A leucine on one helix of the target, a response regulatory domain-containing protein, nestles against the first helix of a 92-residue minibinder. Around it lie methionines, a short strand and several charged side chains.

Target sequence: MRRLMIADGSDVVRKVGKRILSGMGFLVSEAASSLDALVRCEAELPNILIVDAGLEGALDLIGNIRRLPEGASVKIYYCVVEADLRKMMAGKRAGADDFLLKPFDRKILTNVFASQSMAA

Starting binder sequence: NSEAIFQRKKKKLKKSLKNFLKEARELFAEGVPIADVKDAFRRFMRILKRNTRKSKEMTKKQKKQVFEVLEDFRKDFKKVVKEGKKVQAAMQ

In silico complex, binder last:
Amino acid sequence: MRRLMIADGSDVVRKVGKRILSGMGFLVSEAASSLDALVRCEAELPNILIVDAGLEGALDLIGNIRRLPEGASVKIYYCVVEADLRKMMAGKRAGADDFLLKPFDRKILTNVFASQSMAA
Amino acid sequence: NSEAIFQRKKKKLKKSLKNFLKEARELFAEGVPIADVKDAFRRFMRILKRNTRKSKEMTKKQKKQVFEVLEDFRKDFKKVVKEGKKVQAAMQ
């Protein structure tokens, strides 16, 4: 079962995302802060990490994860609310592999992640 | 109600896309590689198209209007890239 972490300050976003992604077969963990996400990643890396761009220290989190042993193997999605080119560039520069745009729903998450839940 | 909400969201989208183009011009003037900005554009466009296609809240007619906005955005971005190449060539 592939591990997925949602690092987002919003309880609603984390709970909705967890419900949808768990339904696809992911083992979903949550982090409400960049520090909590980093501590959890140091203990056990997820296969997929979704980091909200609004999370304080989000870029530092991405960079710190990339410096961990096997941190390069984590597929990191940087989640943005609107078309903000500077944020997207900063996320990519910090080490994000791809992006998600809020708001997202079941269809959007399925389209992006469903095939990744089976690639153990 | 639904149509009014859609028109507000479409207007906000257009504003965000204009800001994207403004930021692209600024980054080109700062010497950021053209390829990096083009890559960000392609990824963002893919996201926008996918979210539009998969929306449950938009009618087919509304989705068509969004795709027209995105096509105009693509055309405008091409112009910004051409301008950016000239700006960066002048910096040599």
């Amino acid at each position: 079962m592939r591990r997925l972490m949602i690092a987002d300050g919003s309880d609603v976003v984390r709970k909705v995302g967890k419900r949808i992604l768990s339904g696809m077969g992911f083992l979903v963990s949550e982090a409400a802060s960049s520090l909590d996400a980093l501590v959890r990643c140091e203990a056990e890396l997820p296969n997929i990490l979704i980091v909200d761009a609004g999370l304080e220290g989000a870029l530092d989190l991405i960079g710190n994860i990339r410096r961990l042993p096997e941190g390069a193997s984590v597929k990191i999605y940087y989640c943005v609310v609107e078309a903000d080119l500077r944020k997207m560039m900063a996320g990519k520069r910090a080490g994000a592999d791809d992006f998600l745009l809020k708001p997202f729903d079941r269809k959007i998450l399925t389209n992006v992640f469903a095939s990744q839940s089976m690639a153990a | 109600n639904s149509e009014a909400i859609f028109q507000r969201k479409k207007k906000k989208l257009k504003k965000s896309l204009k800001n994207f183009l403004k930021e692209a011009r600024e980054l080109f003037a700062e010497g950021v590689p053209i390829a990096d900005v083009k890559d960000a554009f392609r990824r963002f466009m893919r996201i926008l198209k996918r979210n539009t296609r998969k929306s449950k809240e938009m009618t087919k007619k509304q989705k068509k209007q969004v795709f027209e906005v995105l096509e105009d955005f693509r055309k405008d971005f091409k112009k910004v890239v051409k301008e950016g190449k000239k700006v960066q060539a002048a910096m040599q």

Nothing here is measured in a lab: both the structures and the effect of each mutation are computed predictions. Every mutation is made in the binder and compared with the parent sequence, meaning the best design so far.

Binder Leu27, in the first helix, rests against target Leu85 and Arg86. Is Leu27Ser a gain-of-affinity substitution? No, predicted affinity is essentially unchanged, and the parent sequence stays. Serine only grazes target Leu85 and Met89, while binder Ser16 gains a hydrogen bond to the backbone of target Ala83, which may offset the lost packing.

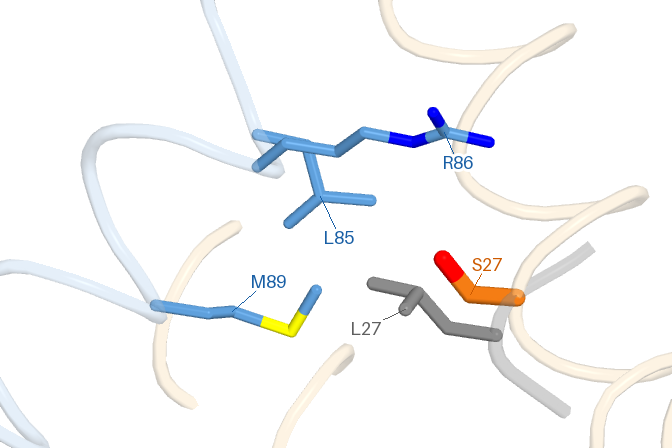
Leu27Ser with target Leu85, Arg86 and Met89, showing the old side chain in gray, the new one in orange and target residues in blue. The close-ups each come from a single predicted structure, whose polar contacts are dashed; the text follows the consensus of the predictions, so the two can differ.

Does Glu26Asp, which shortens a side chain salt-bridged to target Arg86, leave affinity intact? Yes, modelled affinity holds, and Glu26 stays. Aspartate hardly reaches the arginine, so this bridge seems dispensable, perhaps because binder Glu30 also pairs with it.

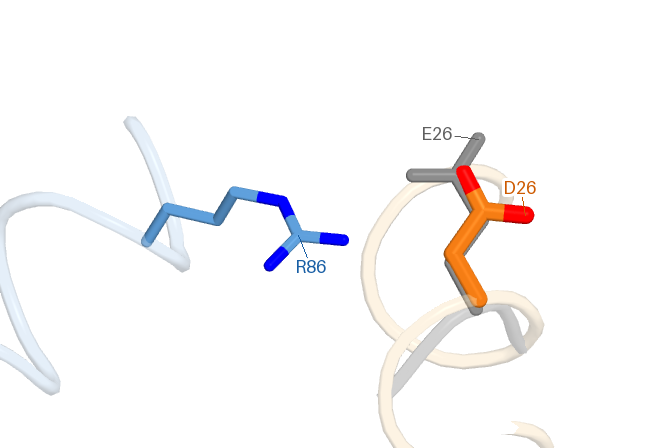
Glu26Asp beside target Arg86.

In the binder's second helix, Asp36 just brushes target Met89. Does Asp36Phe weaken or strengthen binding? It weakens predicted binding and is dropped. The mutant cannot be placed reliably on the target, so no contacts are available to explain the loss.

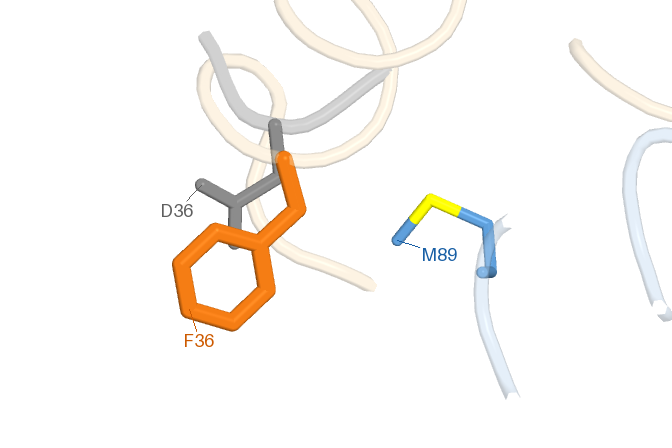
Asp36Phe beside target Met89.

Binder Ser16, in the first helix, makes only glancing contact with target Glu82 and Ala83. Is the Ser16Phe mutant a stronger binder than the parent sequence? No, it is predicted to be far weaker, and serine stays. No dependable binding arrangement emerges; one possibility is that a large ring has no room beside this target loop.

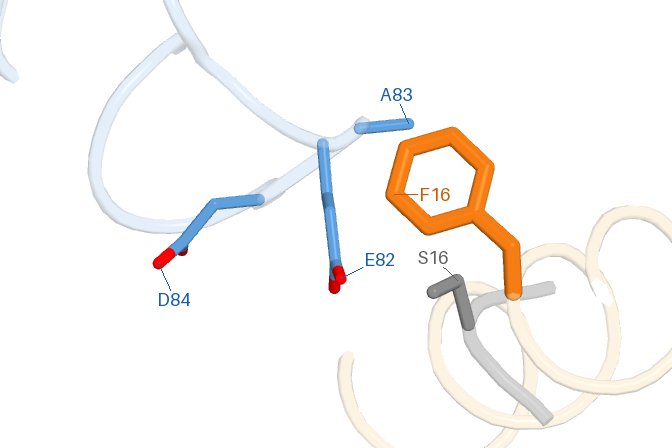
Ser16Phe with target Glu82, Ala83 and Asp84.

Binder Ala40, in the second helix, scarcely reaches target Leu85, Met88 and Met89. Is Ala40Val a gain-of-affinity substitution? Yes, predicted affinity improves greatly, and this mutant becomes the parent sequence. Valine packs against all three, plus target Lys92 and Phe99. Binder Asp36 and Asp39 now also meet Lys92, while binder Arg43 no longer holds its positive charge close to that lysine. The two added methyl groups probably fill a hydrophobic hollow and help the neighbouring side chains settle.

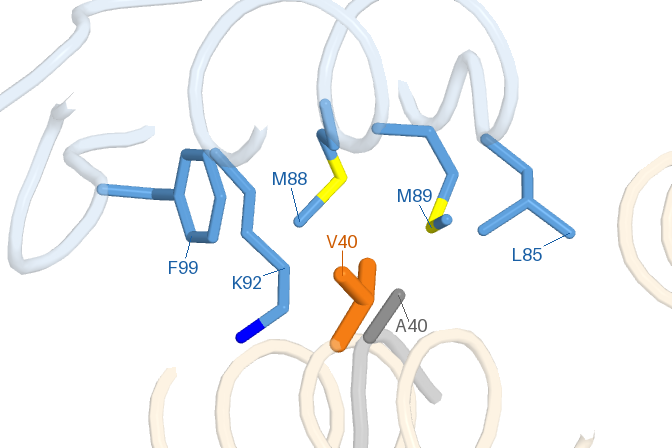
Ala40Val among target Leu85, Met88, Met89, Lys92 and Phe99.

Binder Glu23 leans on target Leu85 and hydrogen-bonds to its backbone, but sits near the like charge of target Asp84. Does Glu23Thr leave affinity intact? Yes, computed affinity is about the same, so Glu23 stays. Threonine touches target Leu85 and Arg86, while binder Leu27 loses contact with Arg86. Relief from charge repulsion may balance the missing hydrogen bond.

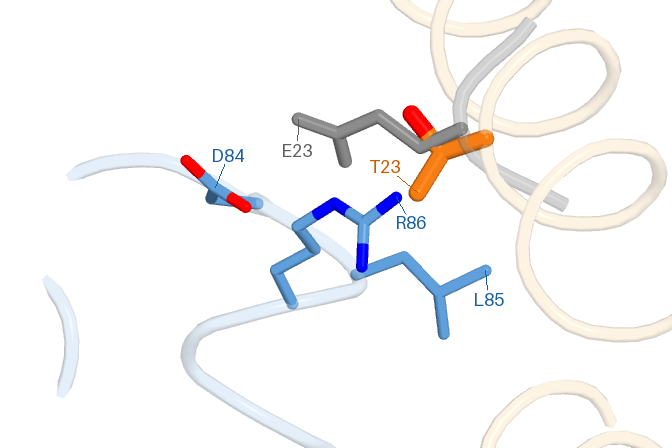
Glu23Thr with target Asp84, Leu85 and Arg86.

Binder Asp39 lies against target Lys92 and forms a salt bridge with it. Does Asp39Lys weaken or strengthen binding? It weakens modelled binding and is discarded. The new lysine finds no lasting partner, binder Asp36 and Val40 lose touch with Lys92, and binder Arg50 parts from target Val112. Reversing the charge likely pushes Lys92 away.

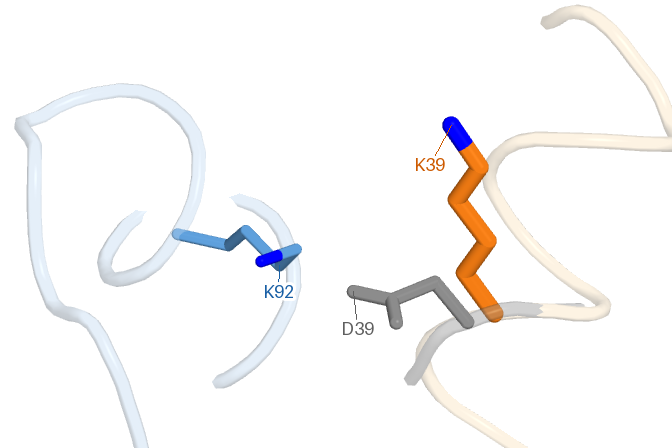
Asp39Lys beside target Lys92.

Farther along the second helix, binder Asn51 touches target Ile108. Is Asn51Met a stronger binder than the parent sequence? No, the two are predicted to be equivalent, and asparagine remains. Methionine meets target Leu101 instead, and binder Arg50 picks up Ile108, apparently a reshuffling of contacts with no net benefit.

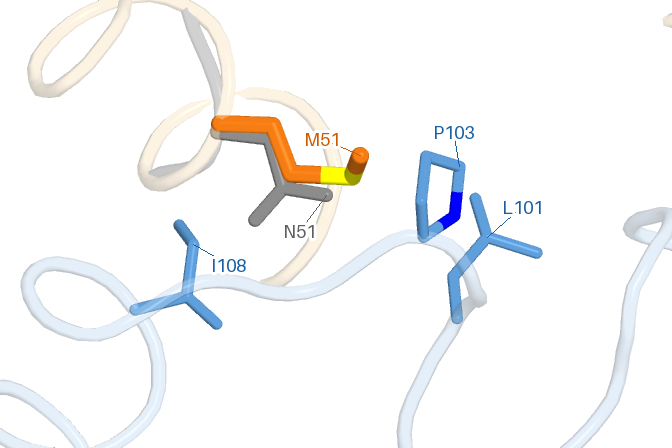
Asn51Met with target Leu101, Pro103 and Ile108.

Is Glu23Ile, which replaces the glutamate hydrogen-bonded to the backbone of target Leu85, a gain-of-affinity substitution? No, expected affinity hardly moves, and the parent sequence stands. Like threonine, isoleucine rests on target Leu85 and Arg86 as binder Leu27 loses Arg86, so it seems merely to trade one contact for another.

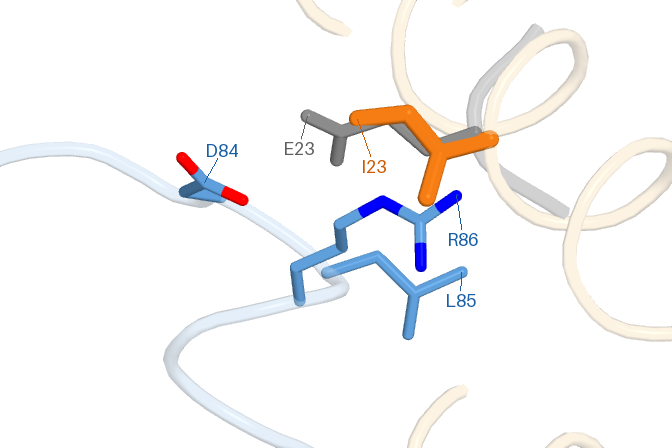
Glu23Ile with target Asp84, Leu85 and Arg86.

In the current parent sequence, binder Asp36 rests against target Lys92. Does Asp36Tyr leave affinity intact? No, predicted affinity drops sharply, and the mutation is set aside. Tyrosine touches both target Met89 and Lys92, so the contacts alone do not explain the fall. Losing a negative charge near the lysine, or adding bulk, may be responsible.

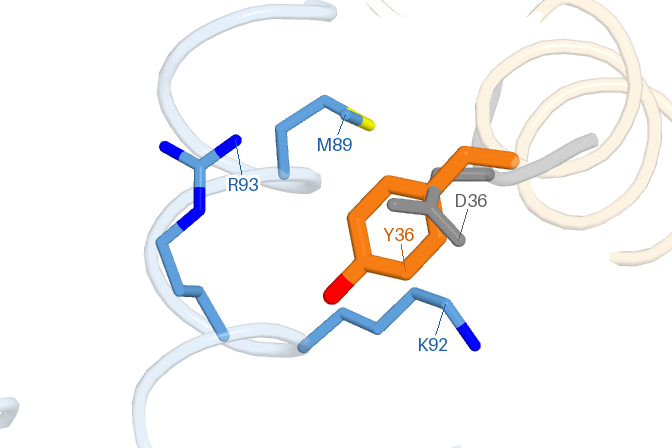
Asp36Tyr with target Met89, Lys92 and Arg93.

Does Asp36Met, which swaps that same aspartate beside target Lys92 for a flexible nonpolar chain, weaken or strengthen binding? It weakens computed binding, so Asp36 stays. Methionine reaches target Met89, Lys92 and Arg93, yet the wider contact does not help. This positively charged edge probably suits a small acid better.

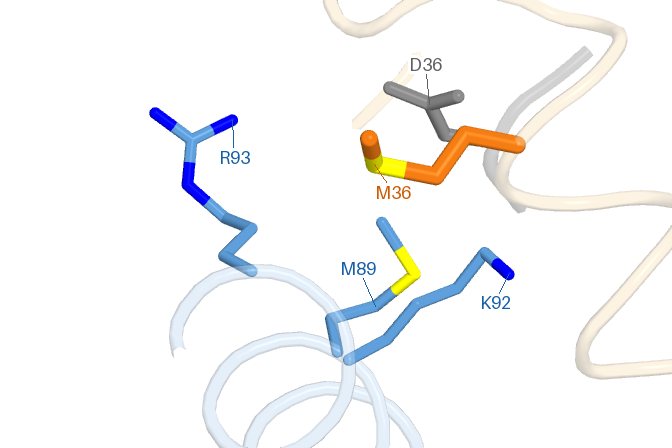
Asp36Met with target Met89, Lys92 and Arg93.

Near the end of the second helix, binder Lys54 touches target Asn111. Is Lys54Leu a stronger binder than the parent sequence? Yes, it is predicted to be stronger and becomes the new parent sequence, carrying Val40 along. Leucine keeps Asn111 and adds target Lys107 and Ile108. It likely helps by covering nonpolar surface on this target helix while removing a positive charge near Lys107.

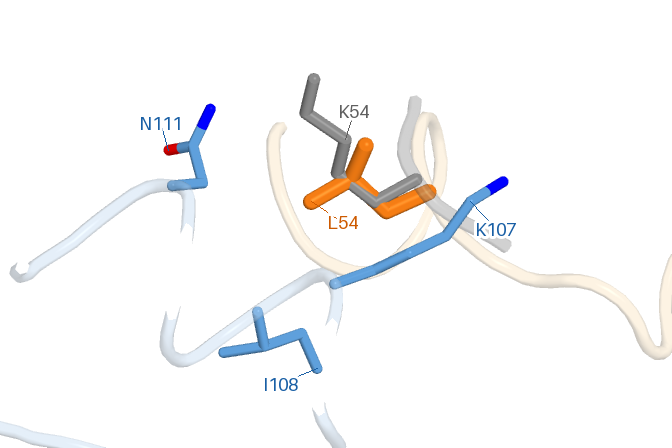
Lys54Leu with target Lys107, Ile108 and Asn111.

Binder Val40 sits among target Leu85, Met88, Met89, Lys92 and Phe99. Is Val40Phe a gain-of-affinity substitution? No, it reduces predicted affinity, and valine is kept. Phenylalanine touches the same residues, but the surrounding packing shifts: among other changes, binder Phe20 trades target Met88 for Ala83, binder Asp36 loses target Lys92, and binder Val37 loses target Leu85. The hollow that alanine seems to underfill is probably overfilled by a ring.

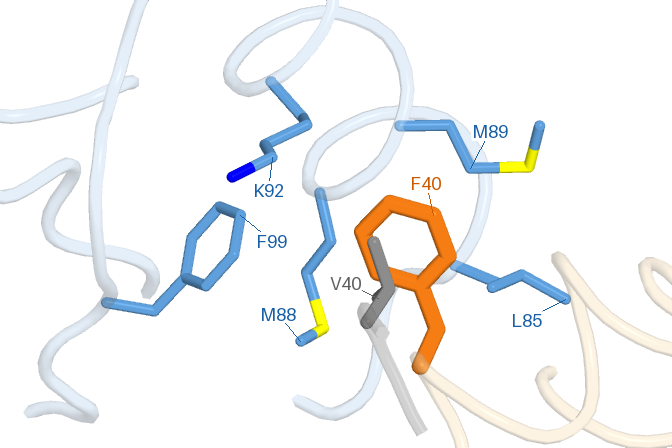
Val40Phe among target Leu85, Met88, Met89, Lys92 and Phe99.

Binder Lys56, in the loop after the second helix, lies against target Lys107. Does Lys56Asp leave affinity intact? Yes, modelled affinity is intact but no better, so the parent sequence is retained. Aspartate keeps the contact and adds a salt bridge to Lys107, which may be worth little on a loop where water can compete for the charges.

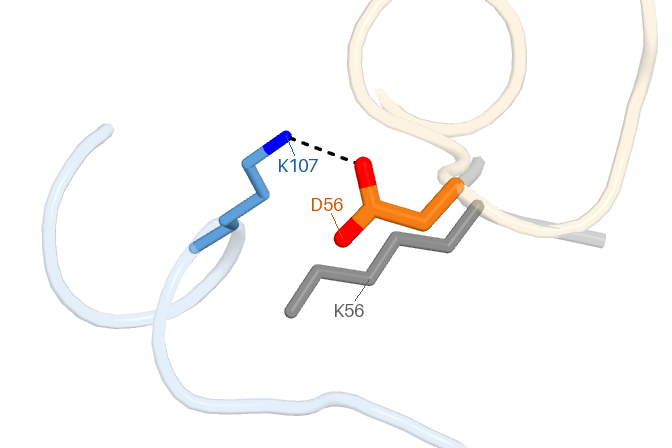
Lys56Asp beside target Lys107.

With Leu54 now in place, binder Asp36 still rests on target Lys92. Does Asp36Tyr weaken or strengthen binding in this setting? It weakens predicted binding and is again left out. Tyrosine meets target Met89 and Lys92, and binder Arg46 gains a salt bridge to target Asp98. However, binder Val40 loses target Lys92 and Phe99, and binder Phe20 loses target Met88, suggesting that the mutation disturbs the central packing.

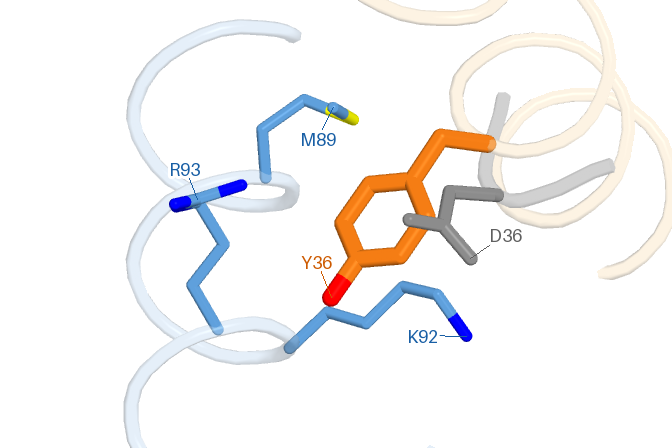
Asp36Tyr beside target Met89, Lys92 and Arg93.

Binder Glu23, still near target Asp84, now packs against target Leu85 and Arg86 and hydrogen-bonds to the backbone of both. Is Glu23Ala a stronger binder than the parent sequence? No, it is computed to be equivalent and is not adopted. Alanine keeps only the Leu85 packing, and binder Phe20 loses target Met88. Once more, the glutamate's bonds and its repulsion may roughly cancel.

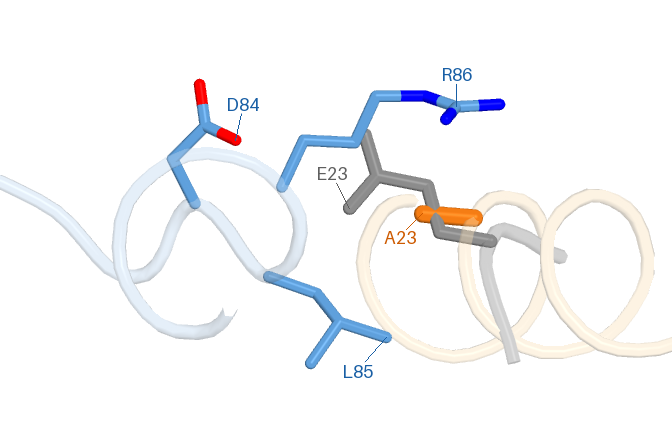
Glu23Ala with target Asp84, Leu85 and Arg86.

Binder Ile47 lies across Phe99 and Leu101 on the target's strand. Is Ile47Val a gain-of-affinity substitution? No, predicted affinity is about unchanged, and isoleucine stays. The shorter valine retains only Leu101, but binder Phe44 now touches that leucine too, possibly compensating.

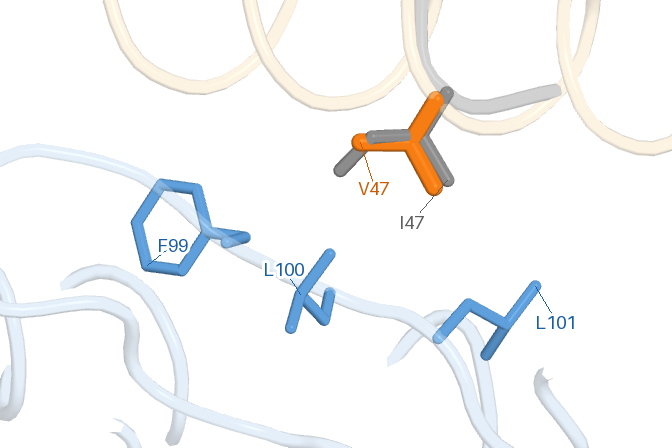
Ile47Val with target Phe99, Leu100 and Leu101.

Does Lys56Arg, at the binder loop position touching target Lys107, leave affinity intact? Yes, expected affinity is steady, and Lys56 remains. Arginine makes the same contact. Since aspartate fares similarly, charge appears to matter little here.

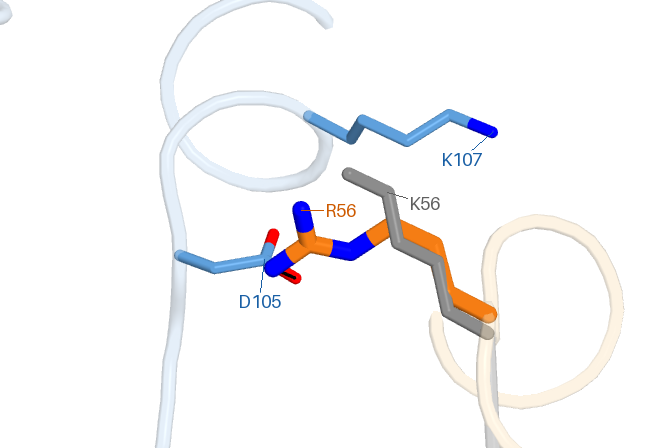
Lys56Arg with target Asp105 and Lys107.

The best design overall is Ala40Val/Lys54Leu, which has a confidently modelled interface and is predicted to bind far better than the start.

Final binder sequence: NSEAIFQRKKKKLKKSLKNFLKEARELFAEGVPIADVKDVFRRFMRILKRNTRLSKEMTKKQKKQVFEVLEDFRKDFKKVVKEGKKVQAAMQ

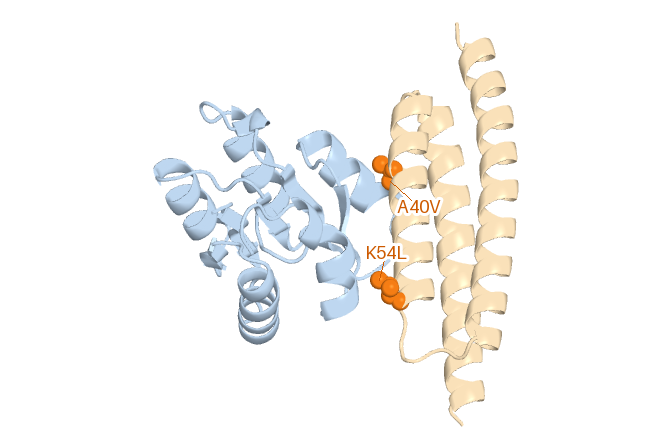
The whole Ala40Val/Lys54Leu complex, with the target in pale blue, the binder in pale orange and the mutated side chains as orange spheres.

Against this target, the predictions favor a hydrophobic centre of well-matched size. Binder position 40 does best with valine, rather than alanine or phenylalanine, facing target Leu85, Met88, Met89 and Phe99. Binder Phe20, Val37, Phe44 and Ile47 extend that nonpolar surface, although only Ile47 is varied here, and it tolerates valine. At binder position 54, leucine is preferred over lysine against target Lys107, Ile108 and Asn111.

The predictions also favor aspartates at binder positions 36 and 39, beside target Lys92. They argue against large uncharged residues at 36, a positive charge at 39, and a bulky ring in place of the small serine at 16. Binder positions 23, 26, 27, 51 and 56 accept the mutations tried with little predicted change, so an extra salt bridge or contact there is not by itself a reason to expect tighter binding.